# Designing a nanobody against a DUF6869 domain-containing protein

The target, a DUF6869 domain-containing protein from Falsigemmobacter: MSSVIPRTLVATVLGVAPEALPPGDLPVGRLAARLLTFLSESFASEGASPHPEAWTFALYGTLVSDHPELALATLLEMTAQITRFEEAELIASGPLDEFLNAGSAPALLPRIEAAAQASPRFAFLLSGVSPEGSAGTPFWKAIRALGAAAPEPDDLEG

The starting nanobody, numbered sequentially along its chain: QVQLVESGGGLVQPGGSLRLSCAASGSLSSNAIVGWYRQAPGEQRESVASMLGGRIANYADSVKGRFTISRDNAKNTVALQMNSLKPEDTAVYYCHALDLRGGKVNDYWGQGTQVTVSS

Predicted complex (target, then binder):
Amino acid sequence: MSSVIPRTLVATVLGVAPEALPPGDLPVGRLAARLLTFLSESFASEGASPHPEAWTFALYGTLVSDHPELALATLLEMTAQITRFEEAELIASGPLDEFLNAGSAPALLPRIEAAAQASPRFAFLLSGVSPEGSAGTPFWKAIRALGAAAPEPDDLEG
Amino acid sequence: QVQLVESGGGLVQPGGSLRLSCAASGSLSSNAIVGWYRQAPGEQRESVASMLGGRIANYADSVKGRFTISRDNAKNTVALQMNSLKPEDTAVYYCHALDLRGGKVNDYWGQGTQVTVSS
Repeated sequence: MSSVIPRTLVATVLGVAPEALPPGDLPVGRLAARLLTFLSESFASEGASPHPEAWTFALYGTLVSDHPELALATLLEMTAQITRFEEAELIASGPLDEFLNAGSAPALLPRIEAAAQASPRFAFLLSGVSPEGSAGTPFWKAIRALGAAAPEPDDLEG
Repeated sequence: QVQLVESGGGLVQPGGSLRLSCAASGSLSSNAIVGWYRQAPGEQRESVASMLGGRIANYADSVKGRFTISRDNAKNTVALQMNSLKPEDTAVYYCHALDLRGGKVNDYWGQGTQVTVSS
């Protein structure tokens, strides 16, 4: 079952009228794909012009704070879609780091645990993120434990 | 703002070793991706090695087993140990840091250091 981001939520976050957006709700799979494109291409960009997908990271940031279940769903979709090891690094360094270090994340620990048990890739990504604050919290002890047993993926190129 | 300054380049014979170092001034996230790129004359810049979180390292196929990236967070430095050097490794080597905090992509490059592998 695929999660969607309601068109009205997208409009609100972006500060536009819903009629200015394409019709329909935004599937998290599409957000995930466009966010990966942004991360991959901004890294290689000369930096003179805003990337056309820059809105995705801004939207994602608001989902982290206000709709964290949708942020997690987006992370899991990104994790499922990658084919290159460099993409895994970008997820961990950017959107996963932002999510795990957000005040909203501890409430989702059971879902994070379930996701890590179901996805060796996701568990591996958890191993790559350090706390920005205290490492001694129950949340961060749990995150570290989930990542500690995760083998490096063998199905990513590069 | 972050500034990156490389050192440790030079001339070395095939089979030799060099250690490159990159000092970062300013604040980099511990979750920033740090790494090394290289560019030989007439070629495009290519990734050599990258590191996330002091744990996750990635290497170009051409350098696996010969090069090792490391990060010292206390000294805010990134190093590239290069062993078994080949003439094909001759290039300008650039330190790179990618900081994704705050929903922005912040891309920092050093000025480069020359590595020459020649008999």

All structures and binding changes here are computed predictions rather than measurements.

## 1. N58S and G103V

Would you expect N58S in CDR2 and G103V in CDR3 to help this binder engage the target? No, they should greatly hinder engagement. In the starting design, N58 rests against the target's F85, and G103 grazes its F57. The new design cannot be placed reliably on the target. Serine may be too short, or valine too bulky, but the effects cannot be separated. The starting sequence remains the working design.

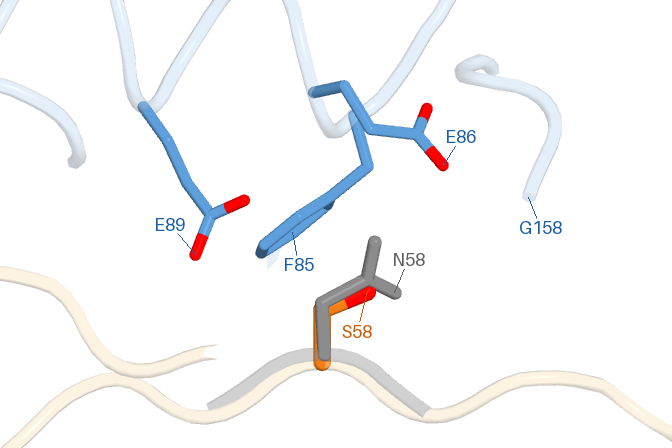
N58S near target F85, E86 and E89, laid onto the earlier pose, with the old side chain gray, the new one orange and target residues blue. Each close-up shows one of several predicted models, with close polar atoms joined by dashes; the discussion ignores those that don't recur across predictions.

## 2. N31F and A32L

Do N31F and A32L, both in CDR1, make this a better or a worse binder? A much worse one, by prediction. N31 hydrogen-bonds to the target's D97 side chain and S130 backbone, and through its own backbone to S93, while A32 only brushes S93. The altered design has no dependable pose. Phenylalanine cannot replace the amide's hydrogen bonds, and leucine may crowd the site, so either could be responsible. Both are dropped.

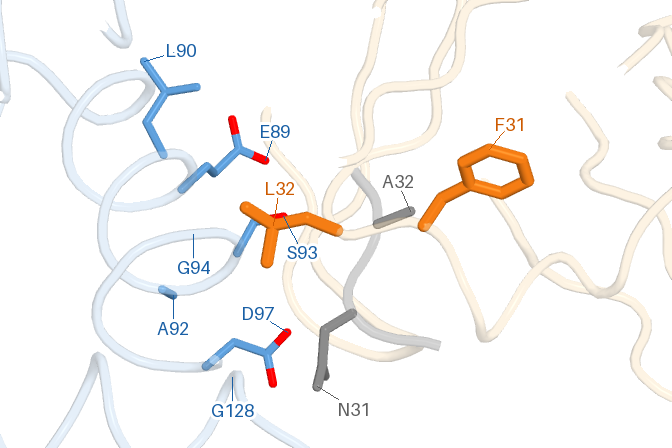
N31F and A32L laid onto the earlier pose, near target S93, D97 and G128.

## 3. D107H

Is D107H in CDR3 a favourable change for binding the target? Yes, it is predicted to be favourable. The aspartate hardly reaches the target's F43, whereas histidine lies against both F43 and E46. Elsewhere, the binder's R45 gains a salt bridge with E46, and its R55 hydrogen-bonds to the backbone of target G147 and A150. Removing a negative charge near E46 while offering F43 a ring plausibly explains the gain. D107H enters the working design.

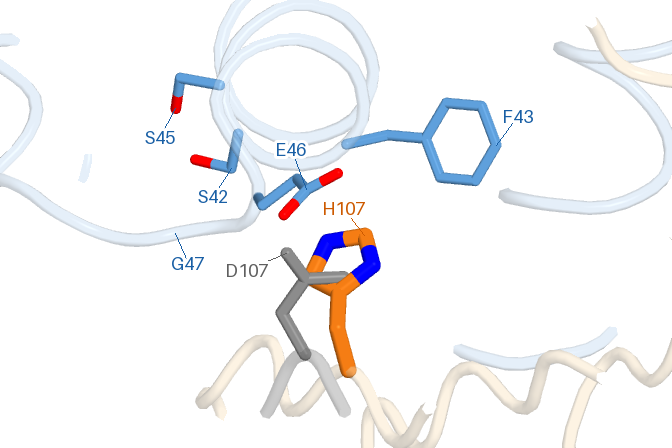
D107H beside target S42, F43, S45 and E46.

## 4. R55F

If the working design acquires R55F in CDR2, which direction would binding move? Probably nowhere; the prediction stays flat. Arginine leans on the target's F124 and S127 and bonds to the G147 and A150 backbone. Phenylalanine only skims S127, G128 and S130. Since the loss costs so little, arginine's hydrogen bonds appear dispensable. With nothing gained, R55 stays.

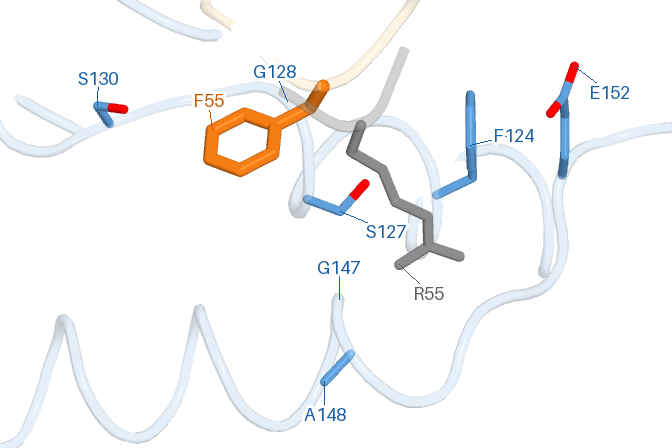
R55F among target F124, S127, G128, S130 and G147.

## 5. N31E and L100I

Are N31E in CDR1 and L100I in CDR3 likely to hurt the interaction? Yes, they are predicted to hurt it badly. N31 bonds to the target's D97 and S130, and L100 sits against its L90, S93 and G94. No trustworthy pose remains after the substitutions. Glutamate, like phenylalanine, removes the amide's hydrogen-bond donor, and it also brings a negative charge toward D97. Isoleucine's different branching could contribute too. Neither is kept.

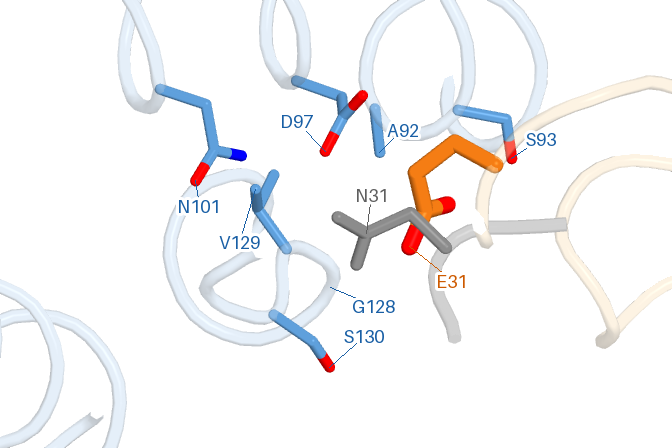
N31E near target S93, D97, V129 and S130.

## 6. S30K

Would you expect S30K in CDR1 to help engagement? No, it should hinder it. Serine lightly touches the target's S130 and P131, while lysine forms a salt bridge with D97 and meets E132. However, the pose shifts, and the binder loses R45's salt bridge with target E46 and R55's bond to A150. The new charge pair seems not to repay the rearrangement, so S30 stays.

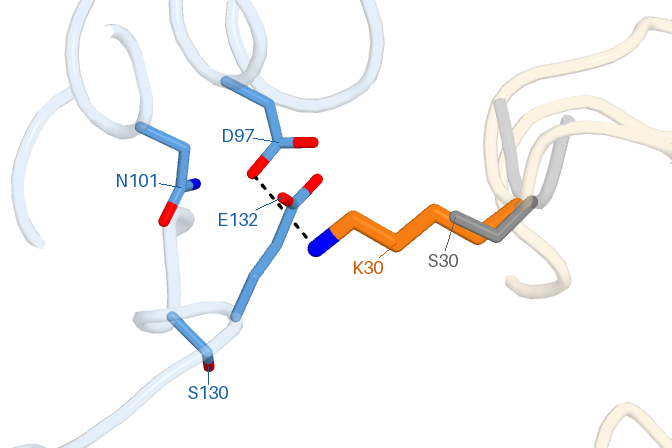
S30K near target D97, S130 and E132, with the old binder laid onto the new pose.

## 7. R55L and N58Y

Do R55L and N58Y in CDR2 give a better or a worse binder? A worse one, the model predicts. Leucine gives up arginine's hydrogen bonds and retains just a faint contact with the target's S127. Tyrosine meets target G158 instead of F85, and the binder's I56 also loses F85. Because R55F was tolerated, uncovering F85 is the more tempting explanation, though neither substitution is tested alone. The working design is unchanged.

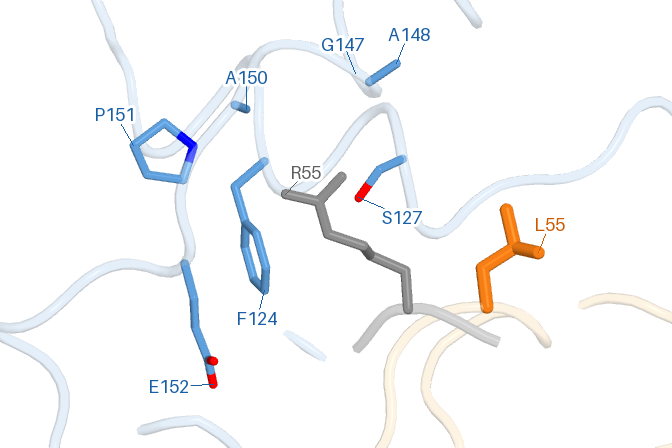
R55L near target F124, S127, G147 and A150.

## 8. L52F

Is L52F in CDR2 a favourable change? It is predicted to be neutral. Leucine contacts the target's A92, S93 and G128. Phenylalanine keeps A92 and G128 and reaches F85, E89 and F124. Meanwhile, the binder's I56 loses G128, and R55 loses its bonds to G147 and A150. The larger ring appears to gain contact at its neighbours' expense, and it is not adopted.

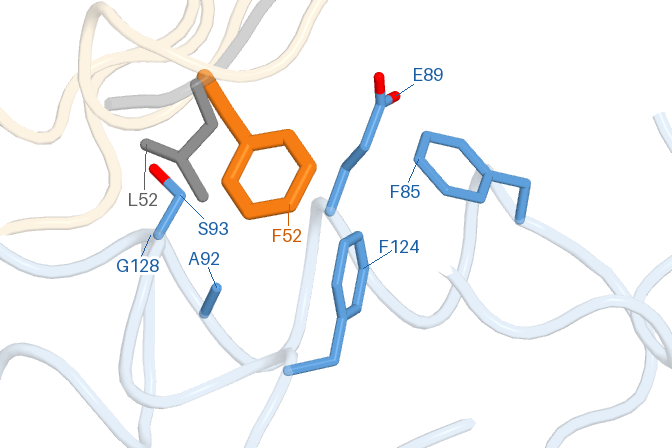
L52F among target F85, E89, A92, F124 and G128.

## 9. S29G

With S29G in CDR1, which way would binding move? In the prediction, it stays about level. Serine grazes the target's D97, and glycine grazes E132 instead. The binder's N31 gains a hydrogen bond to E132, while R55 loses its contacts with S127, G147 and A150. Position 29 seems peripheral, and the working design keeps its serine.

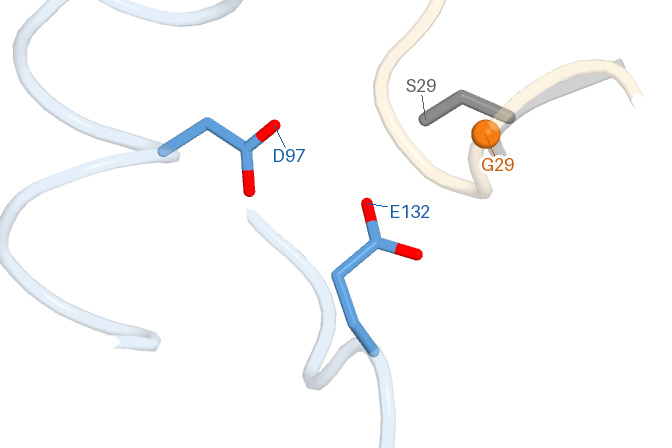
S29G near target D97 and E132.

## 10. G103D

Is G103D in CDR3 likely to hurt the interaction? Yes, the predicted damage is severe. Glycine makes only slight contact with the target's F57, yet with aspartate the binder has no reliable pose. So slight a contact does not explain the result. The loop may need glycine's flexibility or lack of bulk, which would also fit the earlier design containing G103V. G103 is retained.

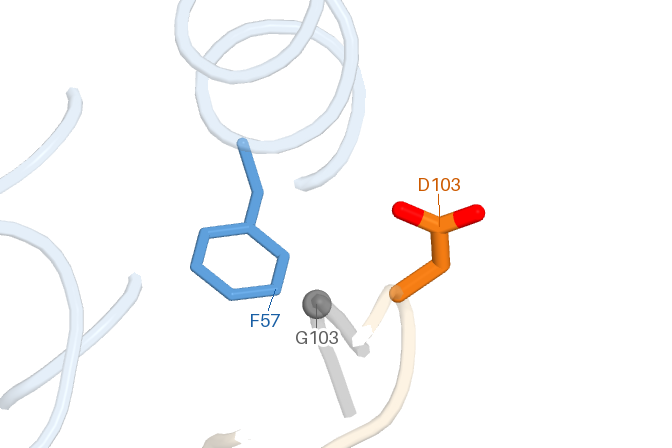
G103D near target F57.

## 11. I56V

Would you expect I56V in CDR2 to help the binder engage? No, engagement should suffer. Isoleucine nestles among the target's F85, F124, L125 and G128, while valine merely brushes E89. The binder also loses the bonds from S50 to E89, R45 to E46 and R55 to G147. Valine is only one carbon smaller, but this hydrophobic patch apparently needs the extra reach. I56 stays.

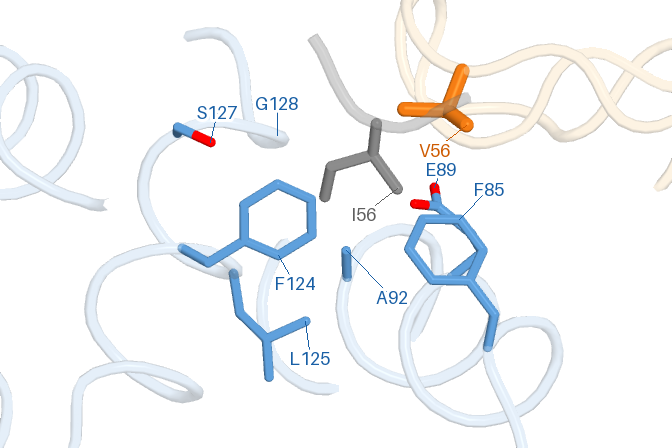
I56V among target F85, E89, F124, L125 and G128.

## 12. L100Y

Does L100Y in CDR3 make a better or a worse binder? A far worse one, according to the prediction. Leucine fits against the target's L90, S93 and G94, and the tyrosine design cannot be positioned with confidence. A large, rigid ring with a polar tip may fit poorly against this stretch of helix. The working design keeps L100.

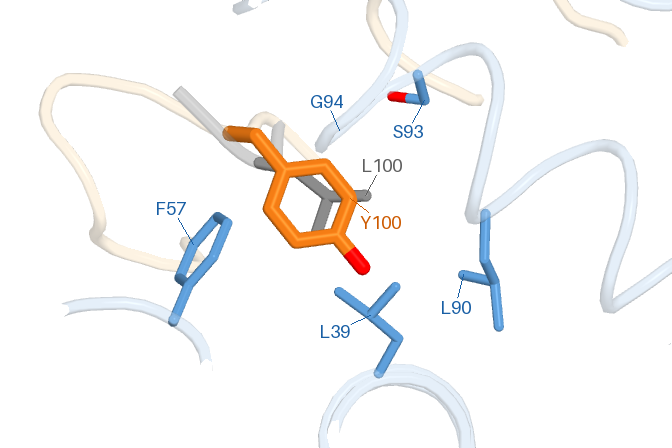
L100Y near target L39, F57, L90, S93 and G94.

## 13. L98F

Is L98F in CDR3 favourable for binding? Yes, the model finds it favourable. Leucine contacts the target's F43, whereas phenylalanine spans S42, F43 and L90. The binder's I33 now reaches F43 too, and L100 trades S93 for F57. The ring probably fills a largely hydrophobic space that leucine left partly empty. L98F joins D107H in the working design.

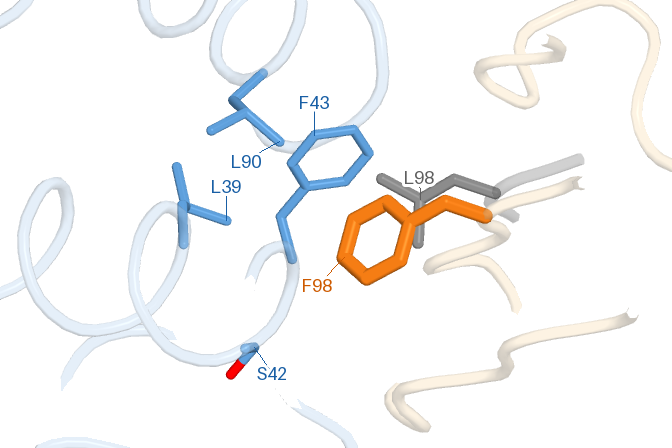
L98F beside target L39, S42, F43 and L90.

## 14. L52A and K104E

If the working design acquires L52A in CDR2 and K104E in CDR3, where would binding go? Sharply upward, by prediction. Leucine lies against the target's A92, S93 and G128, while alanine only skims E89, A92 and G128. Position 104 has no lasting target contact before or after. Although the binder's L100 loses G94, new hydrogen bonds run from the backbone of its I33, M51 and G53 to target S93, E89 and G128, respectively.

A smaller residue at 52 may let the backbone settle closer, which would fit phenylalanine's extra contacts bringing no benefit. Still, the substitutions come together, so neither can claim the gain. Both are carried forward.

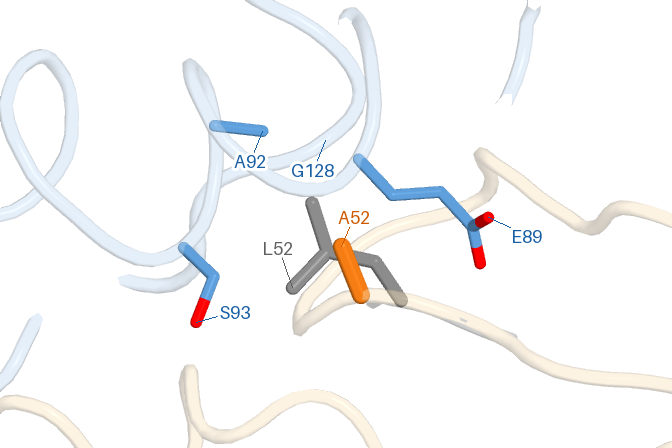
L52A near target E89, A92, S93 and G128.

## 15. I56P

Is I56P in CDR2 likely to hurt the interaction? Yes, it is expected to. Isoleucine contacts the target's F85, E89, F124, L125 and G128, but proline scarcely reaches even E89. The binder's N58 gains a bond to E89, and L100 picks up L39 and G94. Against that, S50 and M51 lose their bonds to E89, and I33 its bond to S93. Like valine, proline seems unable to fill the hydrophobic patch, and it may constrain the loop as well. I56 remains.

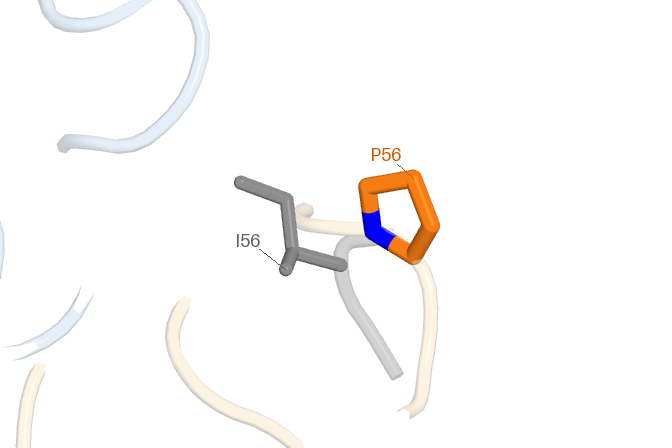
I56P with the old binder laid onto the new pose and no target residue close enough to be drawn.

## 16. R55M and G103E

Would you expect R55M in CDR2 and G103E in CDR3 to help engagement? No, they should hinder it. Methionine preserves arginine's contact and backbone bond with the target's S127 but loses G147 and A150. Glutamate meets target A58, where glycine grazed F57. The binder's L100 gains F38, while N31 loses its packing against S130 and I33 its bond to S93. The results for R55F and G103D cast suspicion on G103E without settling the matter. Both substitutions are dropped.

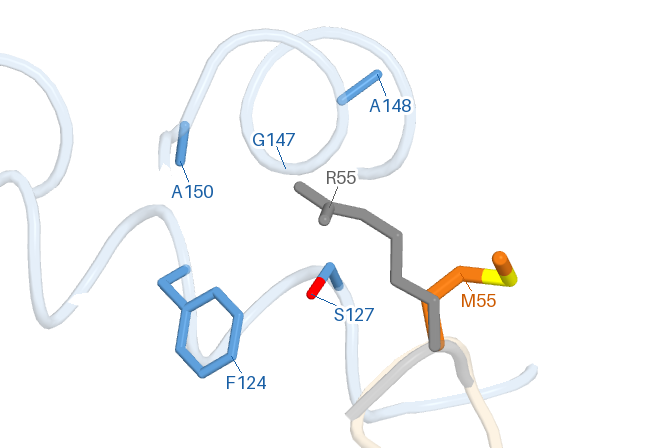
R55M near target F124, S127, G147 and A150.

## 17. V105A

Does V105A in CDR3 make a better or a worse binder? Neither; predicted binding stays comparable. Valine rests on the target's F38 and S42, and alanine keeps only a light touch on S42. The binder's L100 gains L39, while H107 loses a hydrogen bond to the target's S45 backbone. Valine's packing appears to contribute little, but there is no gain in removing it, so V105 stays.

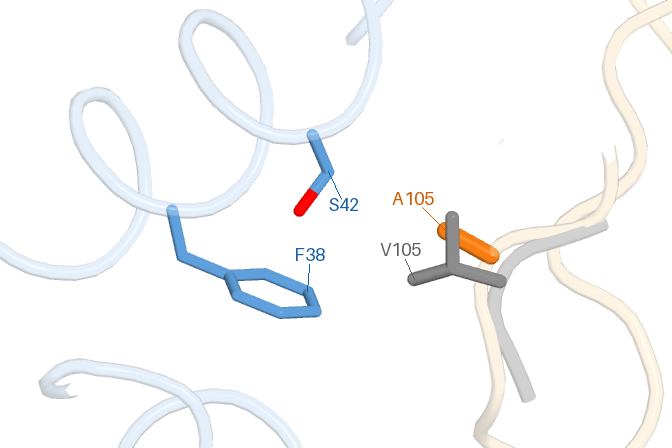
V105A beside target F38 and S42.

## 18. L100Y

Is L100Y favourable now that the working design carries L98F, L52A and K104E? No, it is predicted to be unfavourable, though less severely than before. Leucine here contacts the target's F57, and tyrosine reaches F38, L39, F57 and G94. However, the binder's F98 loses L90, and V105 loses F38. The ring again seems too large, gaining contacts by displacing its neighbours. L100 is kept.

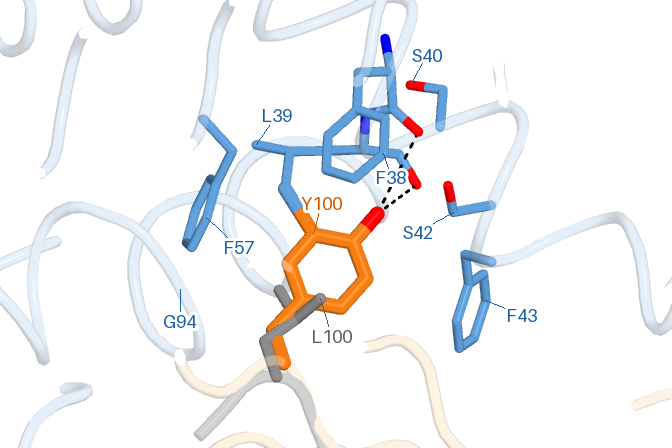
L100Y among target F38, L39, F43, F57 and G94.

## What this target wants from a binder

The best design carries L52A, L98F, K104E and D107H. It has a confidently modelled interface and is predicted to bind far better than the start.

Its sequence is: QVQLVESGGGLVQPGGSLRLSCAASGSLSSNAIVGWYRQAPGEQRESVASMAGGRIANYADSVKGRFTISRDNAKNTVALQMNSLKPEDTAVYYCHAFDLRGGEVNHYWGQGTQVTVSS

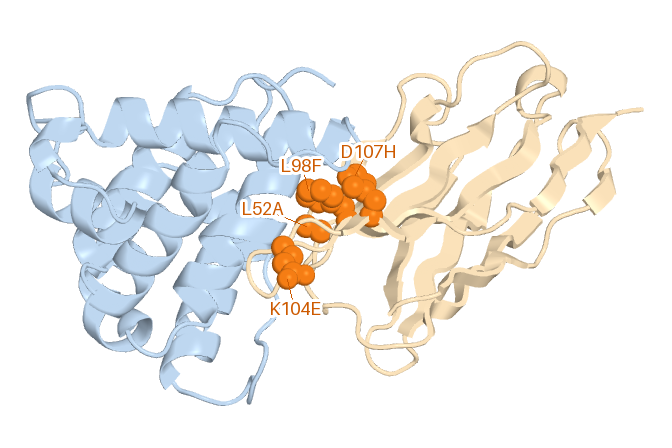
The whole final complex, with the target pale blue, the binder pale orange and the side chains that differ from the start as orange spheres.

The predictions favour well-fitted side chains on two largely hydrophobic patches. The binder's I56 covers the target's F85, F124 and L125, with N58 alongside. Around the target's F43 and L90, the binder's I33 is joined by phenylalanine at 98, which does better than leucine. Leucine suits 100, and histidine is preferred to aspartate at 107, beside target E46.

Hydrogen bonds complete the modelled interface: the binder's N31 to target D97 and S130, S50 to E89, and the backbone of CDR1 and CDR2 to E89, S93 and G128. Alanine at 52 with glutamate at 104 is favoured as a pair. Positions 29, 55 and 105 each tolerate a substitution and look less critical.

The predictions argue against valine or proline at 56, tyrosine at 100, lysine at 30 and aspartate at 103, where glycine looks safest. Replacing N31 or N58 also looks risky, although both are changed only alongside other substitutions. Throughout, they favour a side chain that gains contact without pushing its neighbours off the target.